An exposed tryptophan juts from a helix at this site on the MazG nucleotide pyrophosphohydrolase domain-containing protein of Isobaculum melis. Glycines and a glutamate follow on the same helix, while its neighbour presents methionines and a tyrosine. The binder is a nanobody, numbered sequentially along its chain.

Target: MEKNGARIIELSRKVIDDSYTVVDYLEEGEDREAQEYLVLAKEGMDQLWYEIGVAEGTADSGRDVSELMYLMQYVYMASTGLTMAKGKIKC

Starting nanobody: QVQLVESGGGLVQPGGSLRLSCAASGFTLSYYNVGWYRQAPGKQRELVARFVTYDYIGYADSVKGRFTISGDNAKNTVYLQMNSLKPEDTAVYYCNAWLPSAWDPSLFGFYWGQGTQVTVSS

Backbone model:
Amino acid sequence: MEKNGARIIELSRKVIDDSYTVVDYLEEGEDREAQEYLVLAKEGMDQLWYEIGVAEGTADSGRDVSELMYLMQYVYMASTGLTMAKGKIKC
Amino acid sequence: QVQLVESGGGLVQPGGSLRLSCAASGFTLSYYNVGWYRQAPGKQRELVARFVTYDYIGYADSVKGRFTISGDNAKNTVYLQMNSLKPEDTAVYYCNAWLPSAWDPSLFGFYWGQGTQVTVSS
Repeated sequence: MEKNGARIIELSRKVIDDSYTVVDYLEEGEDREAQEYLVLAKEGMDQLWYEIGVAEGTADSGRDVSELMYLMQYVYMASTGLTMAKGKIKC
Repeated sequence: QVQLVESGGGLVQPGGSLRLSCAASGFTLSYYNVGWYRQAPGKQRELVARFVTYDYIGYADSVKGRFTISGDNAKNTVYLQMNSLKPEDTAVYYCNAWLPSAWDPSLFGFYWGQGTQVTVSS
């Protein structure tokens, strides 16, 4: 009965914040701290993939499909941030 | 057209195993978010396993260590291997494929299969 939309948005923002923190530490030469935040961003992204899956499962039973599409924008923003952070480390 | 077809359900004793299949046609499954869900009578549909190719595989706590989701891109199919089955796993199992398109609702792929019954009983 509870919907997880607020959690999805919160997780997305955290993944984005942690992803940019990776870049900040890399620019400061703090490679160990950058790796720690990459782990946090990856863990948050895994939780986010799970939570959007829960939302998808409830769409026919009480969740508006337009809300689901709105939430997916946050999920894709987080995924993009993580991908950017991963790319910076491999360089 | 886009179509998802589940198969592999049946009646099995506790401790037994089943392998469910979700075969897709009309699109390449490896680009899509795929999940297995189940619904027991009188309960809401719940997420069992989720497969985002190259990005994520995860499970509900109640099935971790017993269920395994996997894909076969050549067969355009996603599987759910269910081991150590319990009576509480009894449900109709559905697969879902998600093709998100915020810019065009007619490209929105929010498809469910028909479901396959799994019954775990002595």

All structures and outcomes here are computed predictions about the interface, not measurements. Initially, CDR2 sits around target W49, the framework covers target G53 and G57, and CDR3 reaches the helix carrying target M69, M72 and Y76. Each candidate is built on and compared with the template, the best design so far. Substitutions always refer to the binder.

## Candidate 1

Y56S+P100Y ranks far lower than the starting template. Binder Y56 in CDR2 lies against target D46, W49 and Y50, while P100 in CDR3 meets target M72 and Y76. No reliable binding mode emerges, and either shrinking the tyrosine or enlarging the proline could be responsible.

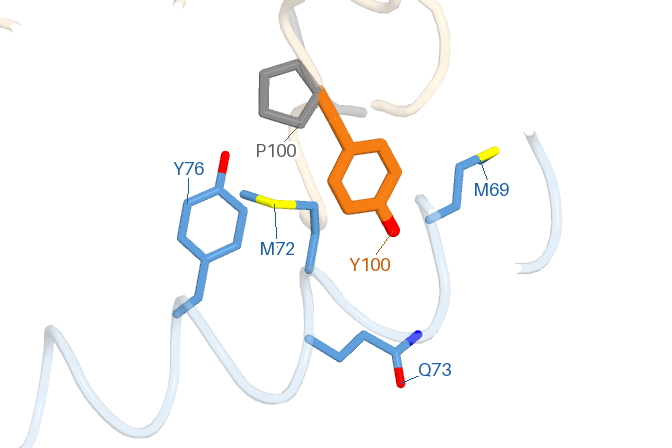
P100Y beside target M69, M72, Q73 and Y76, with the old side chain gray, the new one orange and target residues blue. Here and below, any dashes link polar atoms that lie close in one sampled model; the description keeps to bonds found in a majority of the models.

## Candidate 2

W98F+F108G is predicted to be strongly deleterious. In CDR3, W98 contacts target E56, L68 and M72, and F108 covers target V65 and M69. Trimming both may remove too much hydrophobic surface, though the variant cannot be placed confidently enough to tell.

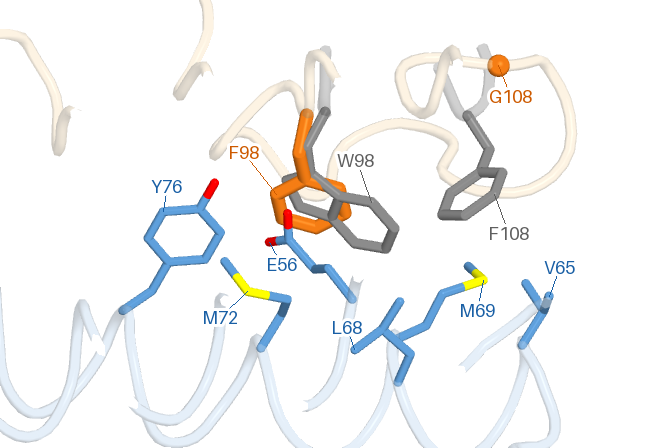
W98F+F108G overlaid on the template's pose, near target E56, V65, L68, M69, M72 and Y76.

## Candidate 3

With D55S+Y56N, the design ranks much worse. Both original residues lean on target W49, and their smaller, polar replacements yield no dependable complex. Asparagine is plausibly a poor stand-in for a broad ring beside target W49 and Y50.

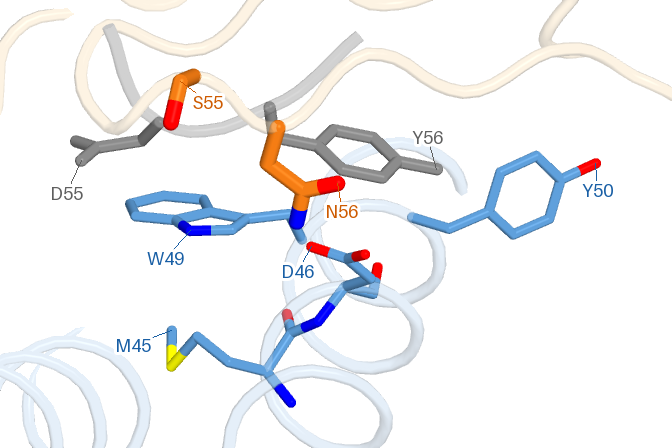
D55S+Y56N overlaid on the template's pose, near target M45, D46, W49 and Y50.

## Candidate 4

R50Y+D55S ranks far lower. Binder R50 in CDR2 forms a salt bridge with target E56, hydrogen-bonds to the W49 backbone and rests on G53. Tyrosine cannot supply that charge, which may explain why the docking becomes uncertain, although binder D55 changes too.

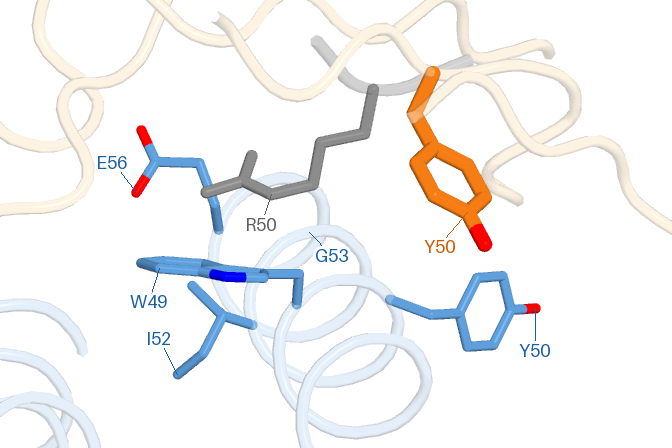
R50Y among target W49, Y50, I52, G53 and E56.

## Candidate 5

W98F+A102P is predicted to be beneficial and becomes the template. The smaller F98 ring still reaches target E56, L68 and M72. Further along CDR3, A102 only grazes target Q73, whereas P102 settles against target Y76. Proline pairs well with aromatic rings and may stiffen the loop, but the two substitutions' contributions cannot be separated.

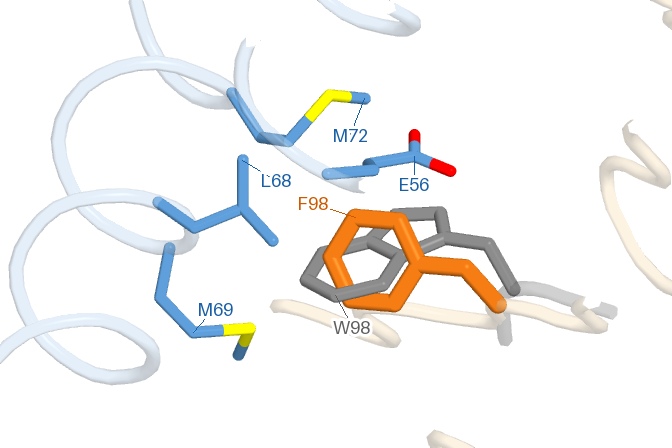
W98F beside target E56, L68, M69 and M72.

## Candidate 6

Y56D+F110L ranks much worse than the new template. Aspartate would put a negative charge near target D46, and leucine removes the CDR3 ring that spans target E56, A59, V65 and L68. Either could account for the lack of a convincing complex.

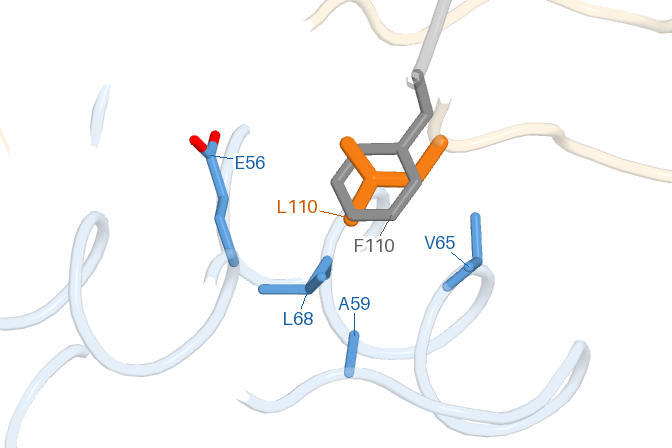
F110L beside target E56, A59, V65 and L68.

## Candidate 7

On its own, V52W ranks lower. Valine and tryptophan at this CDR2 position both touch target W49, so the added bulk finds no new partner. The contacts do not explain the decline.

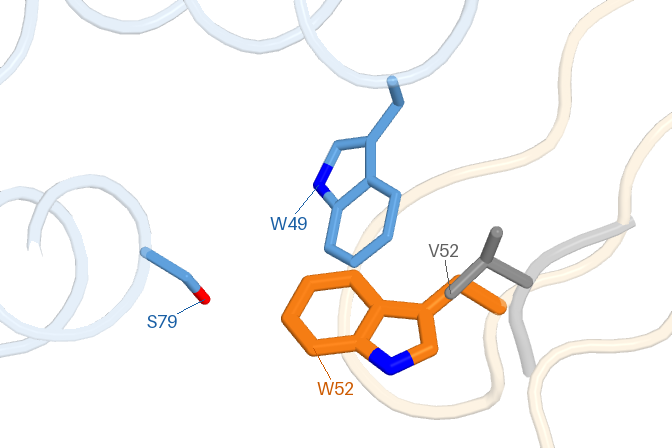
V52W with target W49 and S79.

## Candidate 8

Y56S alone is predicted to be strongly deleterious. Removing the ring that meets target D46, W49 and Y50 is enough to leave the nanobody without a reliable placement. This suggests that losing Y56 also contributes in candidates 1, 3 and 6.

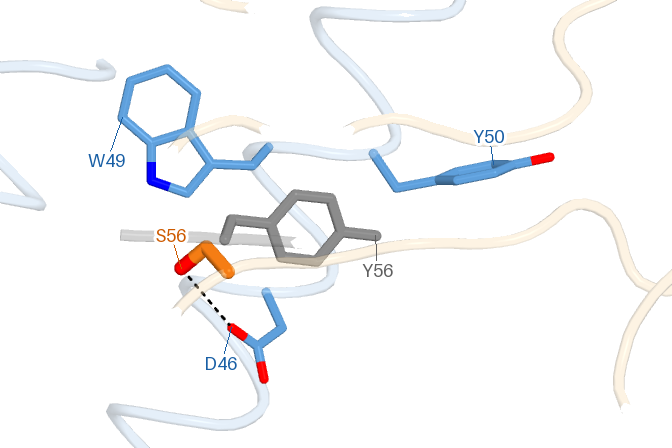
Y56S facing target D46, W49 and Y50.

## Candidate 9

The pair V52R+Y56R ranks far worse. Long, charged side chains replace the valine and tyrosine around target W49, and no trustworthy arrangement results. Arginine can stack on tryptophan or pair with aspartate, but here that apparently does not replace the original packing.

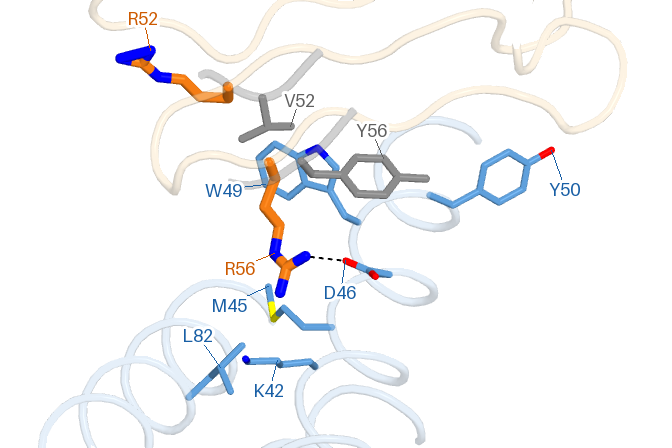
V52R+Y56R near target K42, M45, D46, W49, Y50 and L82.

## Candidate 10

V52I+F98L ranks much lower. Both positions stay hydrophobic, yet the binding mode becomes uncertain. Leucine may cover target L68 and M72 less well than a flat ring, or isoleucine may crowd target W49.

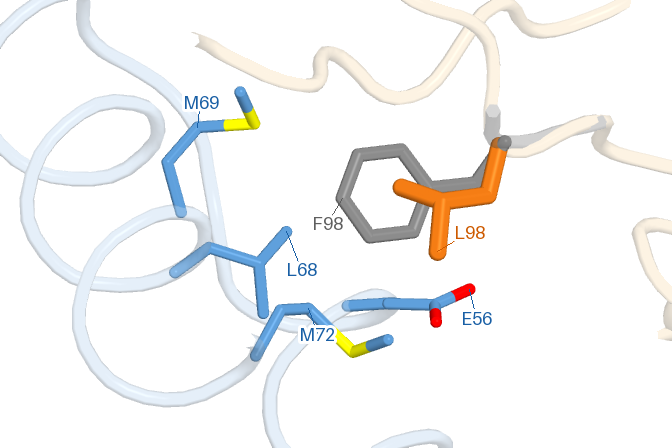
F98L overlaid on the template's pose, near target E56, L68, M69 and M72.

## Candidate 11

R50K ranks higher and is carried forward. Lysine keeps the salt bridge to target E56 and the contact with G53, while giving up the hydrogen bond to the W49 backbone. That bond therefore looks dispensable, and a slimmer cation may fit better against the helix.

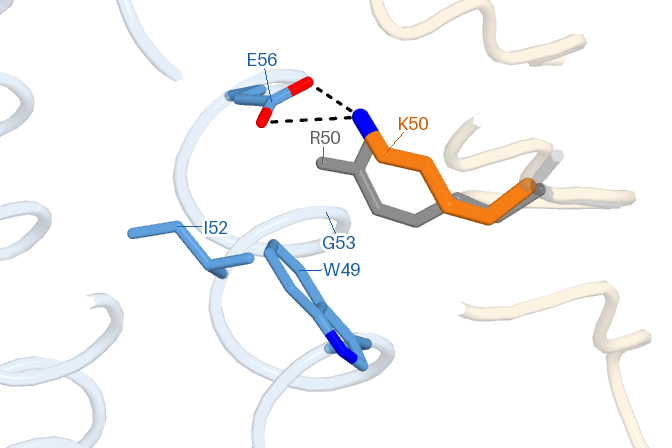
R50K beside target W49, I52, G53 and E56.

## Candidate 12

Applied to the updated template, Y56S+P100Y is predicted to be strongly deleterious. Binder P100 now nestles among target M69, M72 and Y76, where tyrosine might be too large. Again no credible complex forms in the prediction, which losing Y56 could explain by itself.

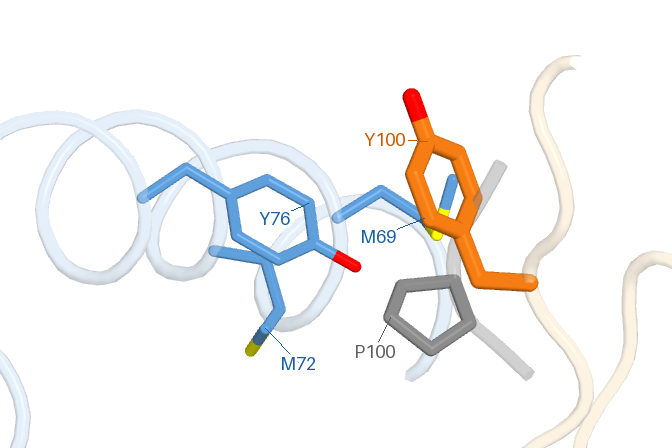
P100Y overlaid on the template's pose, near target M69, M72 and Y76.

## Candidate 13

K50S+Y56F ranks far lower. Phenylalanine preserves the ring but drops the hydroxyl, while serine removes the charge paired with target E56. With both changed and no dependable structure, the hydroxyl's importance remains open.

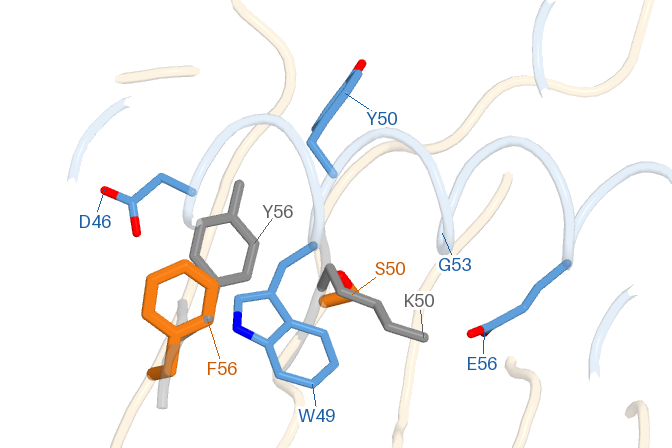
K50S+Y56F overlaid on the template's pose, near target D46, W49, Y50, G53 and E56.

## Candidate 14

F108G+G109A ranks better, giving the next template. Binder 108 gives up its packing on target V65 and M69 and merely brushes M69, as does A109, where glycine has no consistent contact. Elsewhere, binder P102 gains a backbone hydrogen bond with target Q73, and P100 leaves target Y76.

Moving the glycine may let CDR3 settle differently. W98F and F108G, deleterious together in candidate 2, now coexist, so their effect seems to depend on the surrounding sequence.

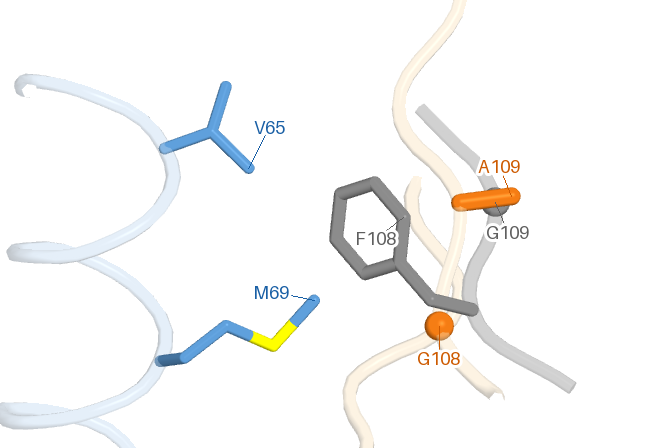
F108G+G109A next to target V65 and M69.

## Candidate 15

S101V+F110Y is predicted to be highly deleterious. Position 101 only skims target M69 either way. Y110 hydrogen-bonds to the backbone of target E56 and A59 but loses packing on E56 and L68, and binder W103 leaves target Y76. Satisfying the hydroxyl may draw the ring from its hydrophobic seat, though valine could also disturb the loop.

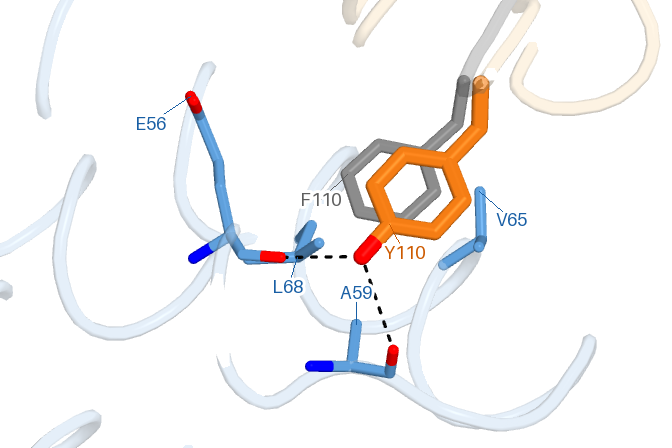
F110Y beside target E56, A59, V65 and L68.

## Candidate 16

With K50T+P102A, the nanobody ranks much worse. T50 loses the salt bridge to target E56 and scarcely reaches target Y50 and G53. A102 retains target Y76 but loses M72 and Q73, including the backbone hydrogen bond, and binder W103 also slips off Y76. Binder Y37 gains a hydrogen bond to target E56 and P100 regains target Y76, evidently without compensating.

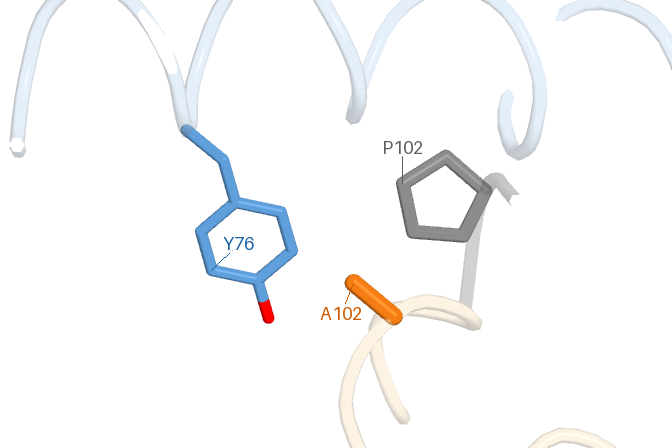
P102A near target Y76, with the template overlaid on the new pose.

## Candidate 17

N96Y ranks far lower. This asparagine at the base of CDR3 has only glancing contact with target E56, and the tyrosine variant cannot be positioned reliably. There may be no room for a ring here.

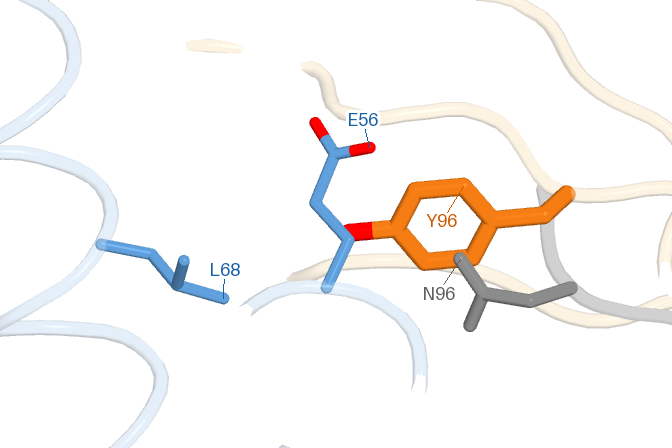
N96Y near target E56 and L68.

## Candidate 18

S101F+P102M is predicted to be strongly deleterious. F101 trades a faint touch on target M69 for packing on Y76, while M102 moves to target M69, abandoning M72, Q73 and Y76. The whole nanobody shifts: binder L47 and K50 pick up target W49, but L47, D55 and Y56 lose target V54, W49 and D46, respectively. Reshaping CDR3 thus appears to unsettle CDR2 too.

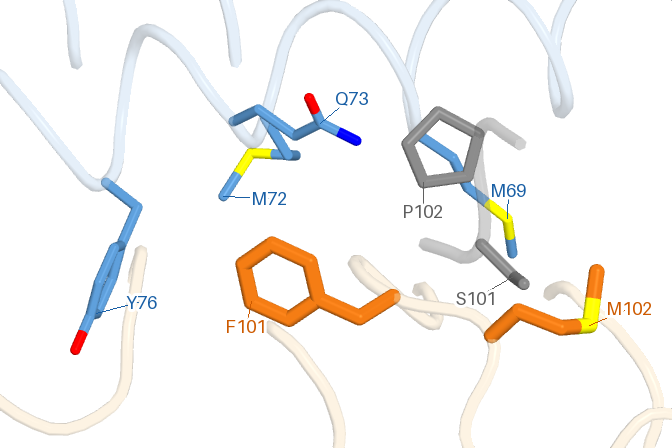
S101F+P102M near target M69, M72, Q73 and Y76, with the template overlaid on the new pose.

## Candidate 19

W103A+G108F ranks worse. Phenylalanine recovers target V65 and M69, but alanine loses the tryptophan's hold on target Q73 and Y76. Binder P100 regains Y76, while D55, F98 and P102 lose target W49, M69 and M72, respectively. The restored ring apparently does not offset these losses and may contribute to them.

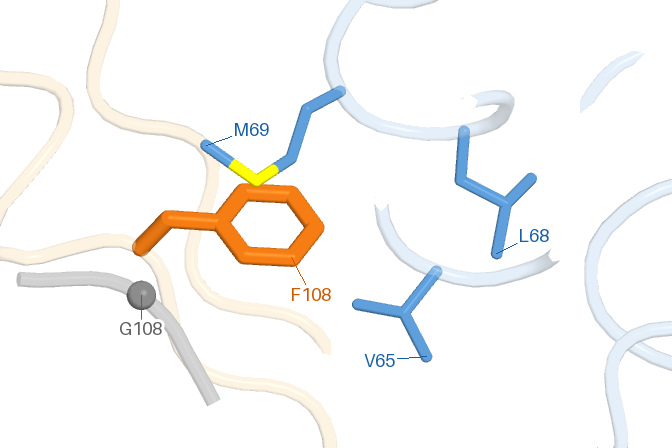
G108F beside target V65, L68 and M69.

## The resulting design

Candidate 14 is the overall best, carrying R50K+W98F+A102P+F108G+G109A. It ranks far higher than the start, with moderate confidence in its predicted interface.

Final nanobody: QVQLVESGGGLVQPGGSLRLSCAASGFTLSYYNVGWYRQAPGKQRELVAKFVTYDYIGYADSVKGRFTISGDNAKNTVYLQMNSLKPEDTAVYYCNAFLPSPWDPSLGAFYWGQGTQVTVSS

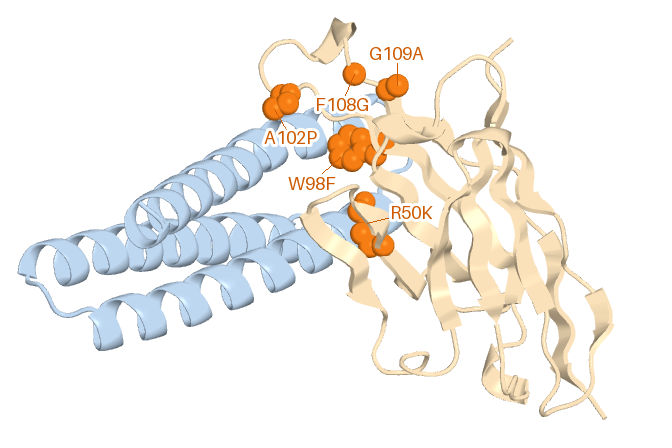
The final complex, with the target pale blue, the binder pale orange and side chains that differ from the start as orange spheres.

Around target W49, the predictions favor tyrosine at binder 56, and valine over tryptophan at 52. Opposite target E56, they favor a positive charge at binder 50, preferably lysine. Framework Y37, L47 and W112 cover the target's glycine-bearing helix face, and R45 pairs with target D60, although these positions are untested.

On the neighbouring helix, the favored binder has phenylalanines at 98 and 110 over the hydrophobic stretch from target V65 to M72. Binder P100 and P105 meet the methionines, P102 and W103 engage target Q73 and Y76, and G108 with A109 may help shape the loop. These CDR3 preferences are less certain, since they rest on paired substitutions or contacts alone.

The predictions argue against small polar or charged residues at binder 56, neutral ones at 50, a bulky ring at 96, and loop changes that pull P102 or W103 off the helix.